The target is HypA, a bacterial hydrogenase maturation factor. Its site is a largely hydrophobic patch formed by two helical segments and nearby loops, with charged residues at the edges.

Target sequence: MHEVGITRSIIEIAERSARDQGASKILSVTVEIGALSGVMAEAVEFCFEACSCGTFLEGATLIIEQIAGRGRCRECGTEAAIDTFTFACPACGEFALDRLQGDELRIREMEID

Starting minibinder, 74 residues: GPLRGLEIEITVTAGPSAEELARAQDRADLFVALADNPEYLTDAGLRTLARRLKEFVAYLRENGFEVEARNRPV

Backbone model:
Amino acid sequence: MHEVGITRSIIEIAERSARDQGASKILSVTVEIGALSGVMAEAVEFCFEACSCGTFLEGATLIIEQIAGRGRCRECGTEAAIDTFTFACPACGEFALDRLQGDELRIREMEID
Amino acid sequence: GPLRGLEIEITVTAGPSAEELARAQDRADLFVALADNPEYLTDAGLRTLARRLKEFVAYLRENGFEVEARNRPV
Repeated sequence: MHEVGITRSIIEIAERSARDQGASKILSVTVEIGALSGVMAEAVEFCFEACSCGTFLEGATLIIEQIAGRGRCRECGTEAAIDTFTFACPACGEFALDRLQGDELRIREMEID
Repeated sequence: GPLRGLEIEITVTAGPSAEELARAQDRADLFVALADNPEYLTDAGLRTLARRLKEFVAYLRENGFEVEARNRPV
């Protein structure tokens, strides 16, 4: 399951960043997860609890911000909400959707002490 | 060691509703996924996972689910 590996990567990046900043503690980590990323927020939350035990992240609050999918049709210019199964423009039917957002998978911010 | 004890297959075979059964199996699959990737956990993380798994199975059995757990083929 890729959420386990993703969660481990989040922890490693957060630890490195906190260490580089000389932090004594990480209070929270905010992660953006796009609806089109293929990553389930609930799975990341579950994995974080176990994966953070015994690390610098132990006891830190994980905050997940889910980012809705949005696209724009190159043919008709319509902007629309999209999901992982949206292949054609809902207005004109062309297979011409460009993703404007929804692919996010990144640490947005950390609260350190 | 604890890693070998967490290489079990967990199947939730019955529950109070189809929706609850599906959610319980999804959660069981998350436990298996972590147990299959022990290199991503510290020793403390592995002990926590083992404890939480036992609690999860006990909770399911006490709340109207049927759970089968067995060693997974290597």

The binder's first helix sets R27, L30, F31 and L34 around target F46. In the following loop, Y40, L41 and T42 reach target residues including V4, A50 and C53, and the second helix meets target E49 and C53.

All structures and outcomes here come from computational prediction rather than measurement, so real binding may differ. Each candidate is made from the running best, initially the starting design, and compared with it. Mutations always refer to the binder.

## Candidate 1

Q: What happens with L34Y in the first helix and L41M in the loop?

A: Binding is predicted to be much weaker. L34 sat against target V4, F46 and C47, and L41 against target A50, but the variant cannot be placed reliably. Tyrosine may be too large and polar for that hydrophobic spot, though L41M could contribute.

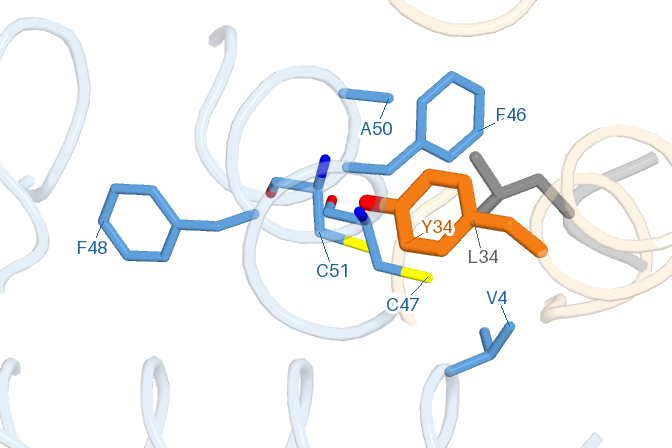
L34Y overlaid on the earlier pose near target V4, F46, C47 and A50, with the old side chain gray, the new one orange and target residues blue. Here and below, any dashes link polar atoms that lie close in one sampled model; some don't hold up in repeat predictions, and the text doesn't count them.

## Candidate 2

Q: How do Y40M in the loop and G45F in the second helix fare?

A: They bring a large predicted loss. Y40 lay on target V4, G5 and R8, while G45 grazed target A50 and C53. No dependable pose emerges, perhaps because one ring is removed from a useful place and another added where there is little room.

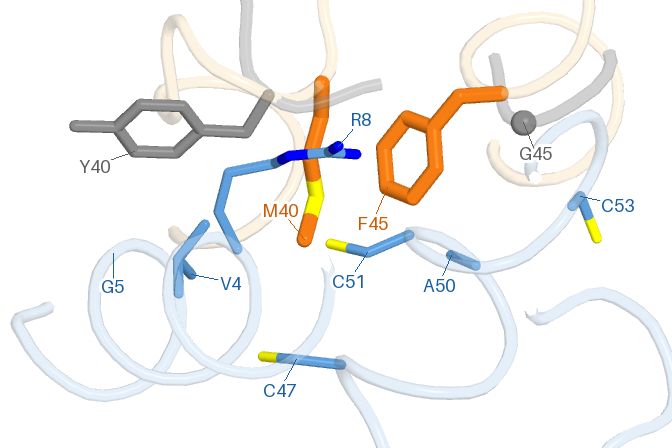
Y40M and G45F overlaid on the earlier pose near target V4, G5, R8, A50 and C53.

## Candidate 3

Q: What about two loop mutations, Y40W and T42N?

A: The pair is expected to reduce affinity, and its placement is uncertain. Tryptophan enlarges the ring facing target V4, G5 and R8, while asparagine might disturb the hydrogen bond from T42 to the backbone of target C53. Either could be responsible.

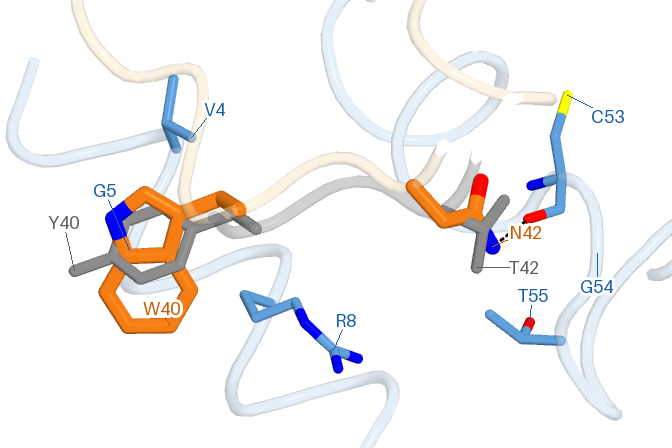
Y40W and T42N with target V4, G5, R8, C53 and G54.

## Candidate 4

Q: What does Y40D do alone?

A: It is predicted to weaken binding. Aspartate could in principle pair with target R8, but no reliable pose supports that. The short, charged side chain probably cannot cover target V4 and G5 as the ring did.

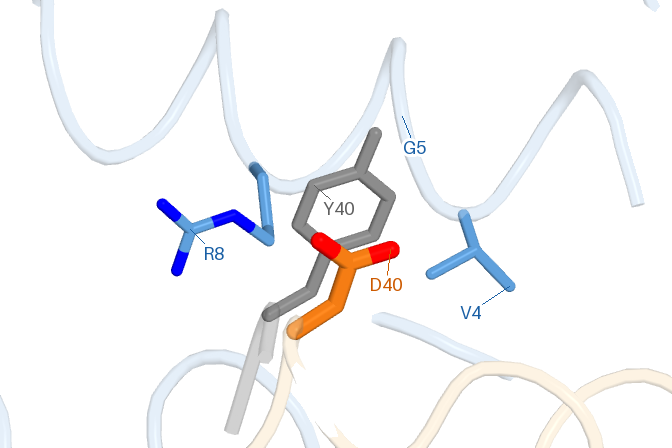
Y40D with target V4, G5 and R8.

## Candidate 5

Q: What follows from L34I and T42S?

A: The candidate is predicted to bind much more weakly, with no trustworthy pose. Isoleucine branches closer to the backbone than leucine and may fit target V4, F46 and C47 poorly. Serine keeps a hydroxyl but loses a methyl group near target C53 and G54. Even similar side chains can differ in ways that matter.

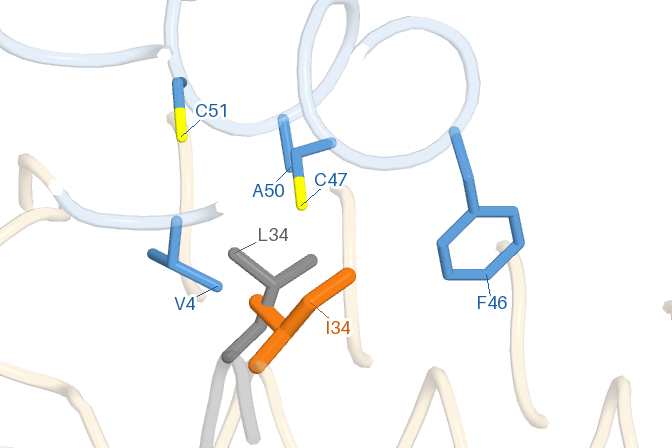
L34I with target V4, F46, C47, A50 and C51.

## Candidate 6

Q: How do A33R and R52Y, one in each helix, affect binding?

A: They are expected to hurt badly, leaving the binding arrangement unresolved. Arginine may crowd target M1, which A33 touched, and tyrosine cannot reproduce the salt bridge between R52 and target E49. The starting design remains the running best.

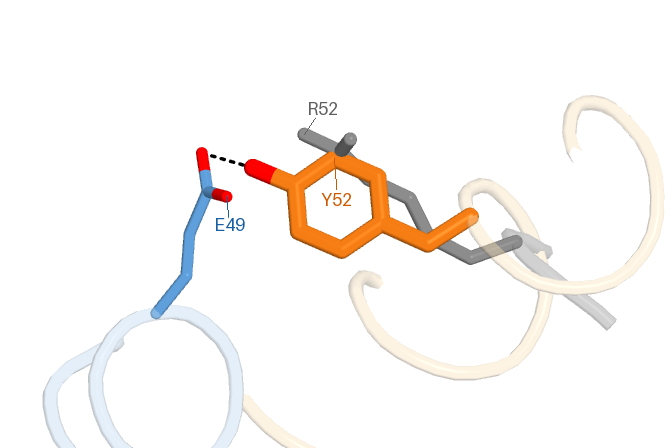
R52Y with target E49.

## Candidate 7

Q: What comes of D26I in the first helix and E68D in the second strand?

A: This is a predicted gain, and both mutations carry forward. D26 had no stable contact, whereas I26 lightly brushes target M1 and M40, and binder L49 now meets target F46. A hydrophobic residue plausibly suits those methionines better than a charge. Position 68 makes no steady contact either way, but its contribution cannot be excluded.

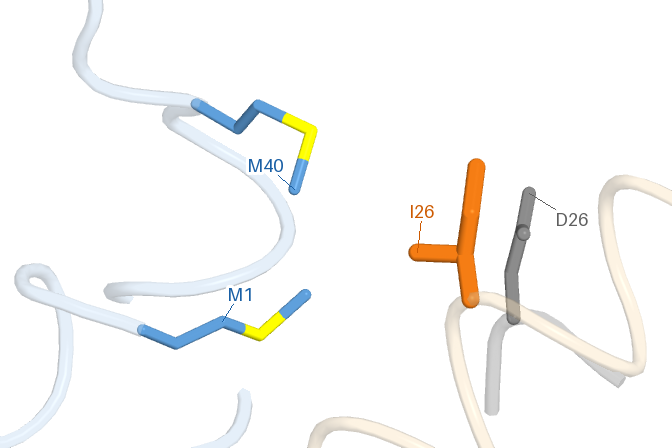
D26I with target M1 and M40.

## Candidate 8

Q: What does T48F do in the second helix?

A: It is predicted to strengthen binding and joins the running best. Threonine reached only target C53, while phenylalanine also lies against target E49 and A50. The ring probably buries surface that the smaller side chain left exposed.

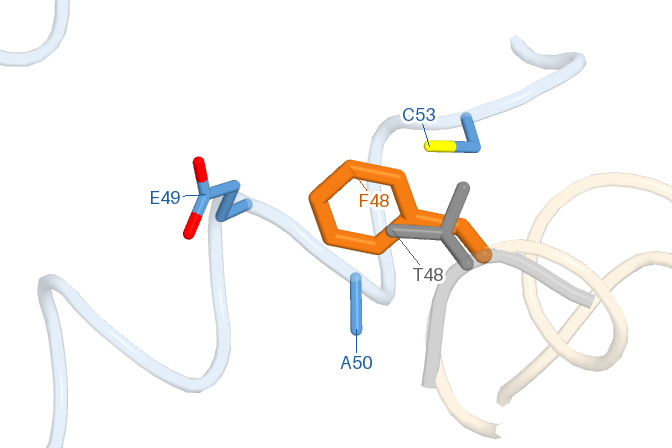
T48F with target E49, A50 and C53.

## Candidate 9

Q: How do F31M in the first helix and L41V in the loop fare?

A: They are expected to reduce affinity. M31 still meets target F46, but shortening L41 drops target A50 while keeping C51. Binder I26 settles onto target M40, and binder A33 loses target M1. The shorter reach at 41 or the missing ring at 31 may explain the loss.

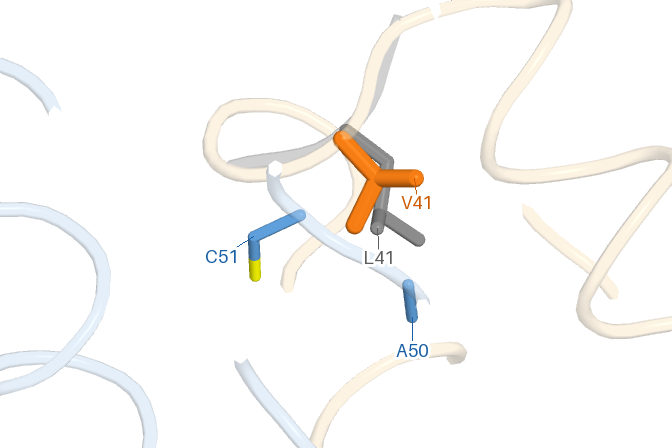
L41V with target A50 and C51.

## Candidate 10

Q: What happens with L34D alone?

A: A large loss is predicted, with no reliable placement. Aspartate would put a charge among target V4, F46 and C47, where shedding water is costly. This single mutation suggests that leucine's hydrophobic fit is central to the interface.

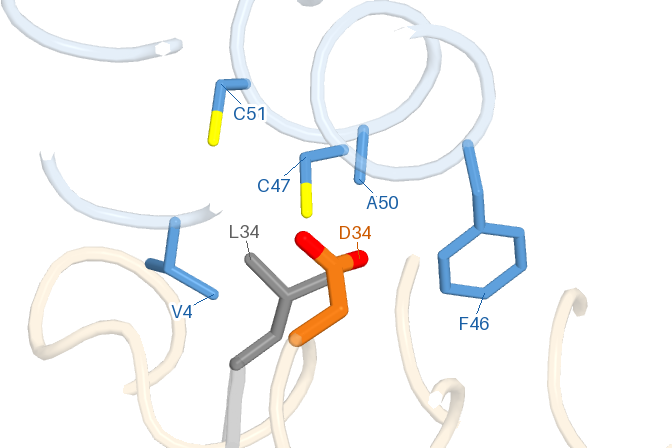
L34D overlaid on the earlier pose near target V4, F46, C47, A50 and C51.

## Candidate 11

Q: What about L34V with L41R?

A: Binding is predicted to weaken sharply, and the pose is uncertain. Valine may underfill the space beside target V4, F46 and C47, while arginine brings charge to where L41 touched target A50 and C51. Their effects cannot be separated.

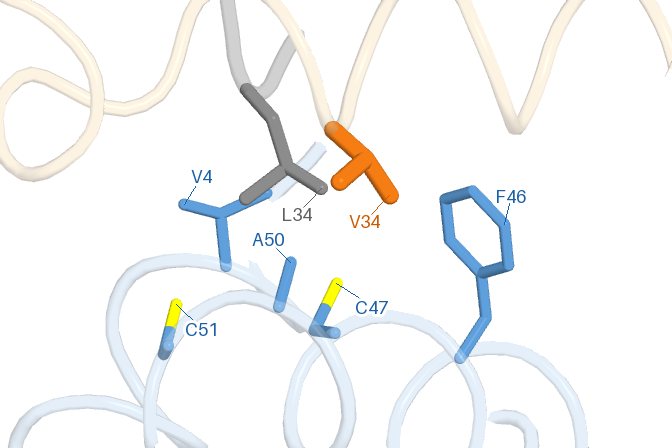
L34V overlaid on the earlier pose near target V4, F46, C47, A50 and C51.

## Candidate 12

Q: What follows from L30F and G45Y, one in each helix?

A: Affinity is expected to fall greatly. L30 fitted against target M1, A43 and F46, and G45 skimmed target A50 and C53. Both replacements add bulk, so crowding could explain why no convincing pose appears.

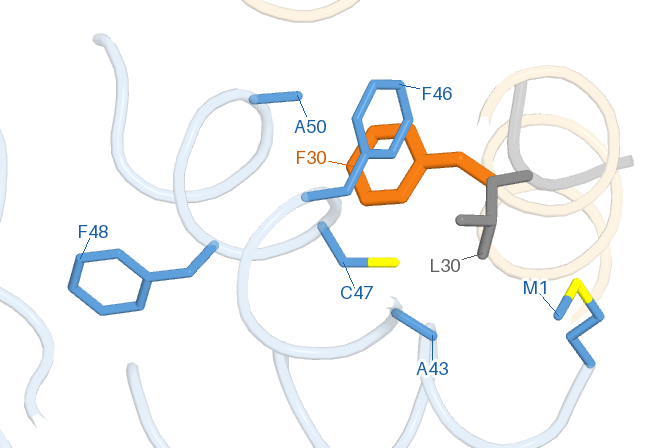
L30F overlaid on the earlier pose near target M1, A43, F46 and C47.

## Candidate 13

Q: How do I26E and Y40L affect binding?

A: The candidate is predicted to bind far more weakly and cannot be placed with confidence. Glutamate returns a charge to the vicinity of target M40, and leucine removes the flat ring from target V4 and R8. Either change may spoil the packing.

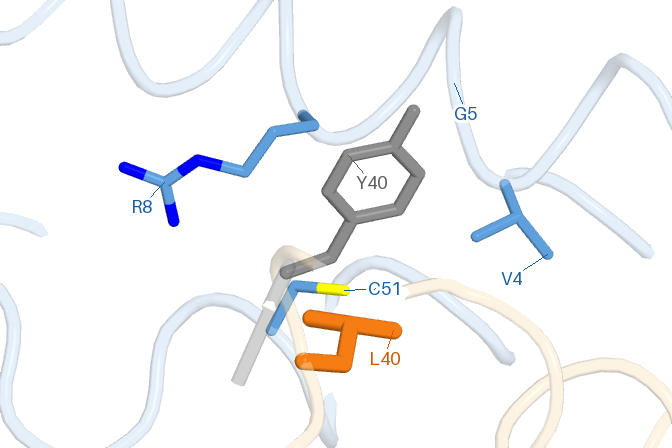
Y40L overlaid on the earlier pose near target V4, G5, R8 and C51.

## Candidate 14

Q: What comes of Y40F in the loop and A50R in the second helix?

A: They are expected to enhance affinity, and both are kept. F40 retains tyrosine's contacts with target V4 and R8, suggesting that the hydroxyl is dispensable. Binder position 50 has no steady contact before or after, and binder A33 loses its packing on target M1. The contacts do not explain the gain.

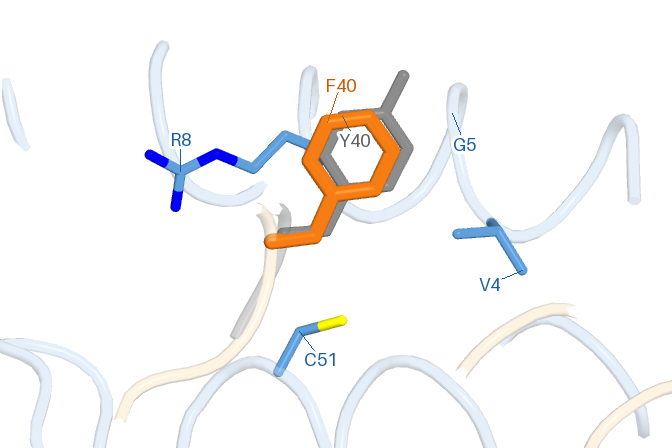
Y40F with target V4, G5, R8 and C51.

## Candidate 15

Q: What do R52K in the second helix and N71E in the second strand do?

A: The candidate is predicted to bind more tightly and becomes the running best. K52 stays against target F46 but lacks arginine's salt bridge to target E49, and position 71 has no stable contact in either form. The bridge therefore seems optional, though the source of the gain is unclear.

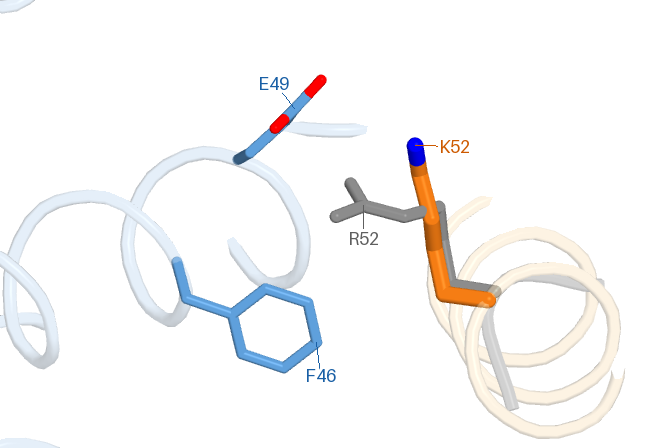
R52K with target F46 and E49.

## Candidate 16

Q: What happens with A33I in the first helix?

A: It gives a large predicted loss. Alanine only grazed target M1 and V4. Isoleucine presses against both, but binder K52 loses target F46. Extra bulk may shift the binder, so more local contact need not mean a better overall fit.

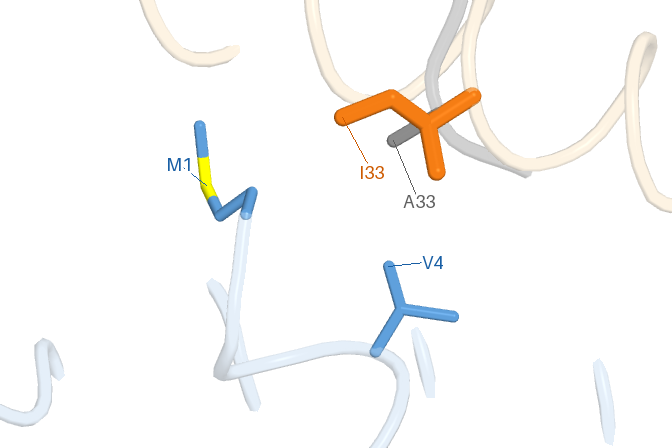
A33I with target M1 and V4.

## Candidate 17

Q: How do F31Y and F48W, one in each helix, fare?

A: They are expected to hurt. Y31 keeps target F46, and W48 adds it to the existing contacts with target E49, A50 and C53. Binder L34 gains target A50 and binder F40 gains target G5, yet binder L49 and K52 both lose target F46. Tryptophan may displace those neighbours, or the hydroxyl at 31 may be unfavorable.

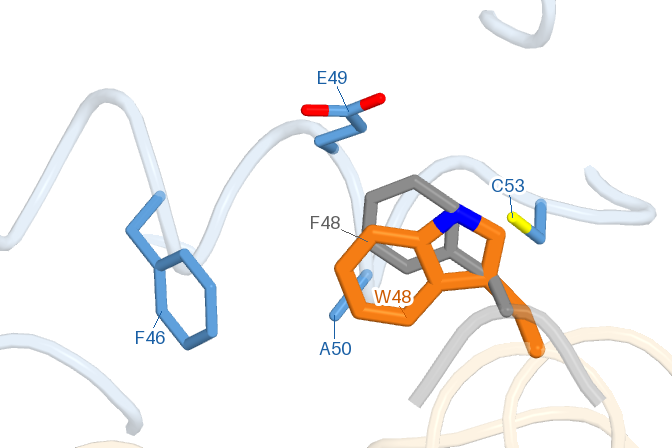
F48W with target F46, E49, A50 and C53.

## Candidate 18

Q: What about L30W in the first helix and A44I in the second?

A: Predicted binding is essentially unchanged, so neither is kept. W30 adds target M40 and E42 to leucine's contacts, I44 extends from target C53 to G54, and binder A33 regains target M1. Meanwhile binder I26 loses target M40, and binder L49 and K52 lose target F46. These changes may cancel out.

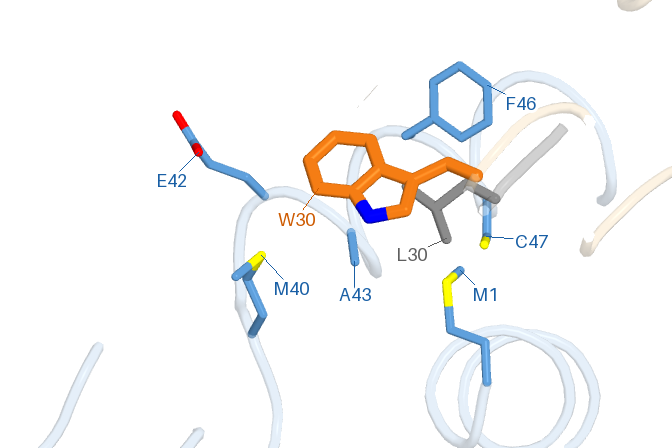
L30W with target M1, M40, E42, A43 and F46.

## Candidate 19

Q: What follows from F31Y with K52E?

A: They are predicted to weaken binding greatly. Y31 still touches target F46, but E52 gives up lysine's contact with it. Glutamate may also be repelled by target E49, although F31Y could share the blame.

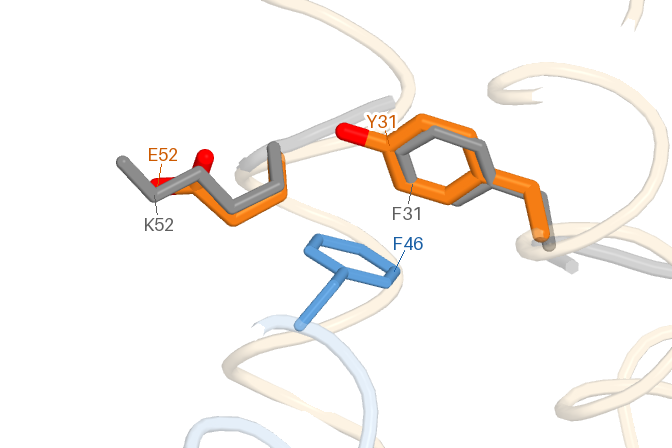
F31Y and K52E with target F46.

## The resulting design

Candidate 15 is the overall best and is predicted to bind much more tightly than the start. It carries D26I, Y40F, T48F, A50R, R52K, E68D and N71E, and its interface is modelled with confidence.

Final sequence: GPLRGLEIEITVTAGPSAEELARAQIRADLFVALADNPEFLTDAGLRFLRRKLKEFVAYLRENGFEVDARERPV

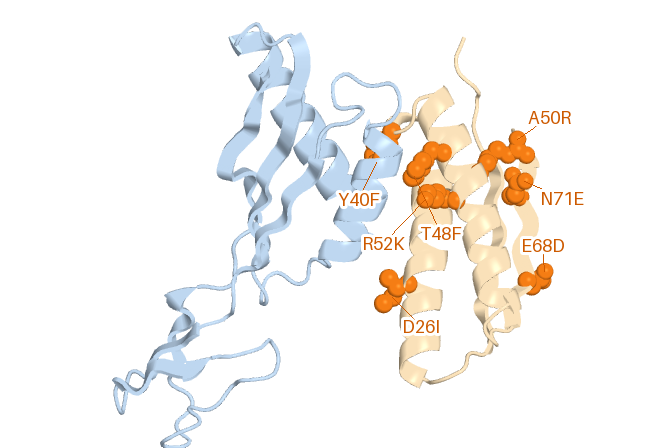
The final complex, with the target pale blue, the binder pale orange and side chains that differ from the start as orange spheres.

## What HypA wants from a binder

The predictions favor a close, mostly hydrophobic fit around target F46, supplied by binder R27, L30, F31, L34, L49 and K52. They favor leucine at binder position 34, phenylalanine at 40 against target V4 and R8, and phenylalanine at 48 across target E49, A50 and C53. Binder I26 adds nonpolar contact with target M40, as does binder L41 with target A50 and C51.

The favored design also has polar links: binder T42 hydrogen-bonds to the backbone of target C53, and binder R27 forms a salt bridge with target E42. Lysine serves at binder position 52 even without a salt bridge.

The clearest things to avoid in the binder are aspartate at 34 or 40 and the added bulk of isoleucine at 33. With less certainty, because the mutations came in pairs, the predictions also disfavor other shapes at 34, replacing L41 or T42, aromatic rings at 45, tyrosine at 31 and a negative charge at 52.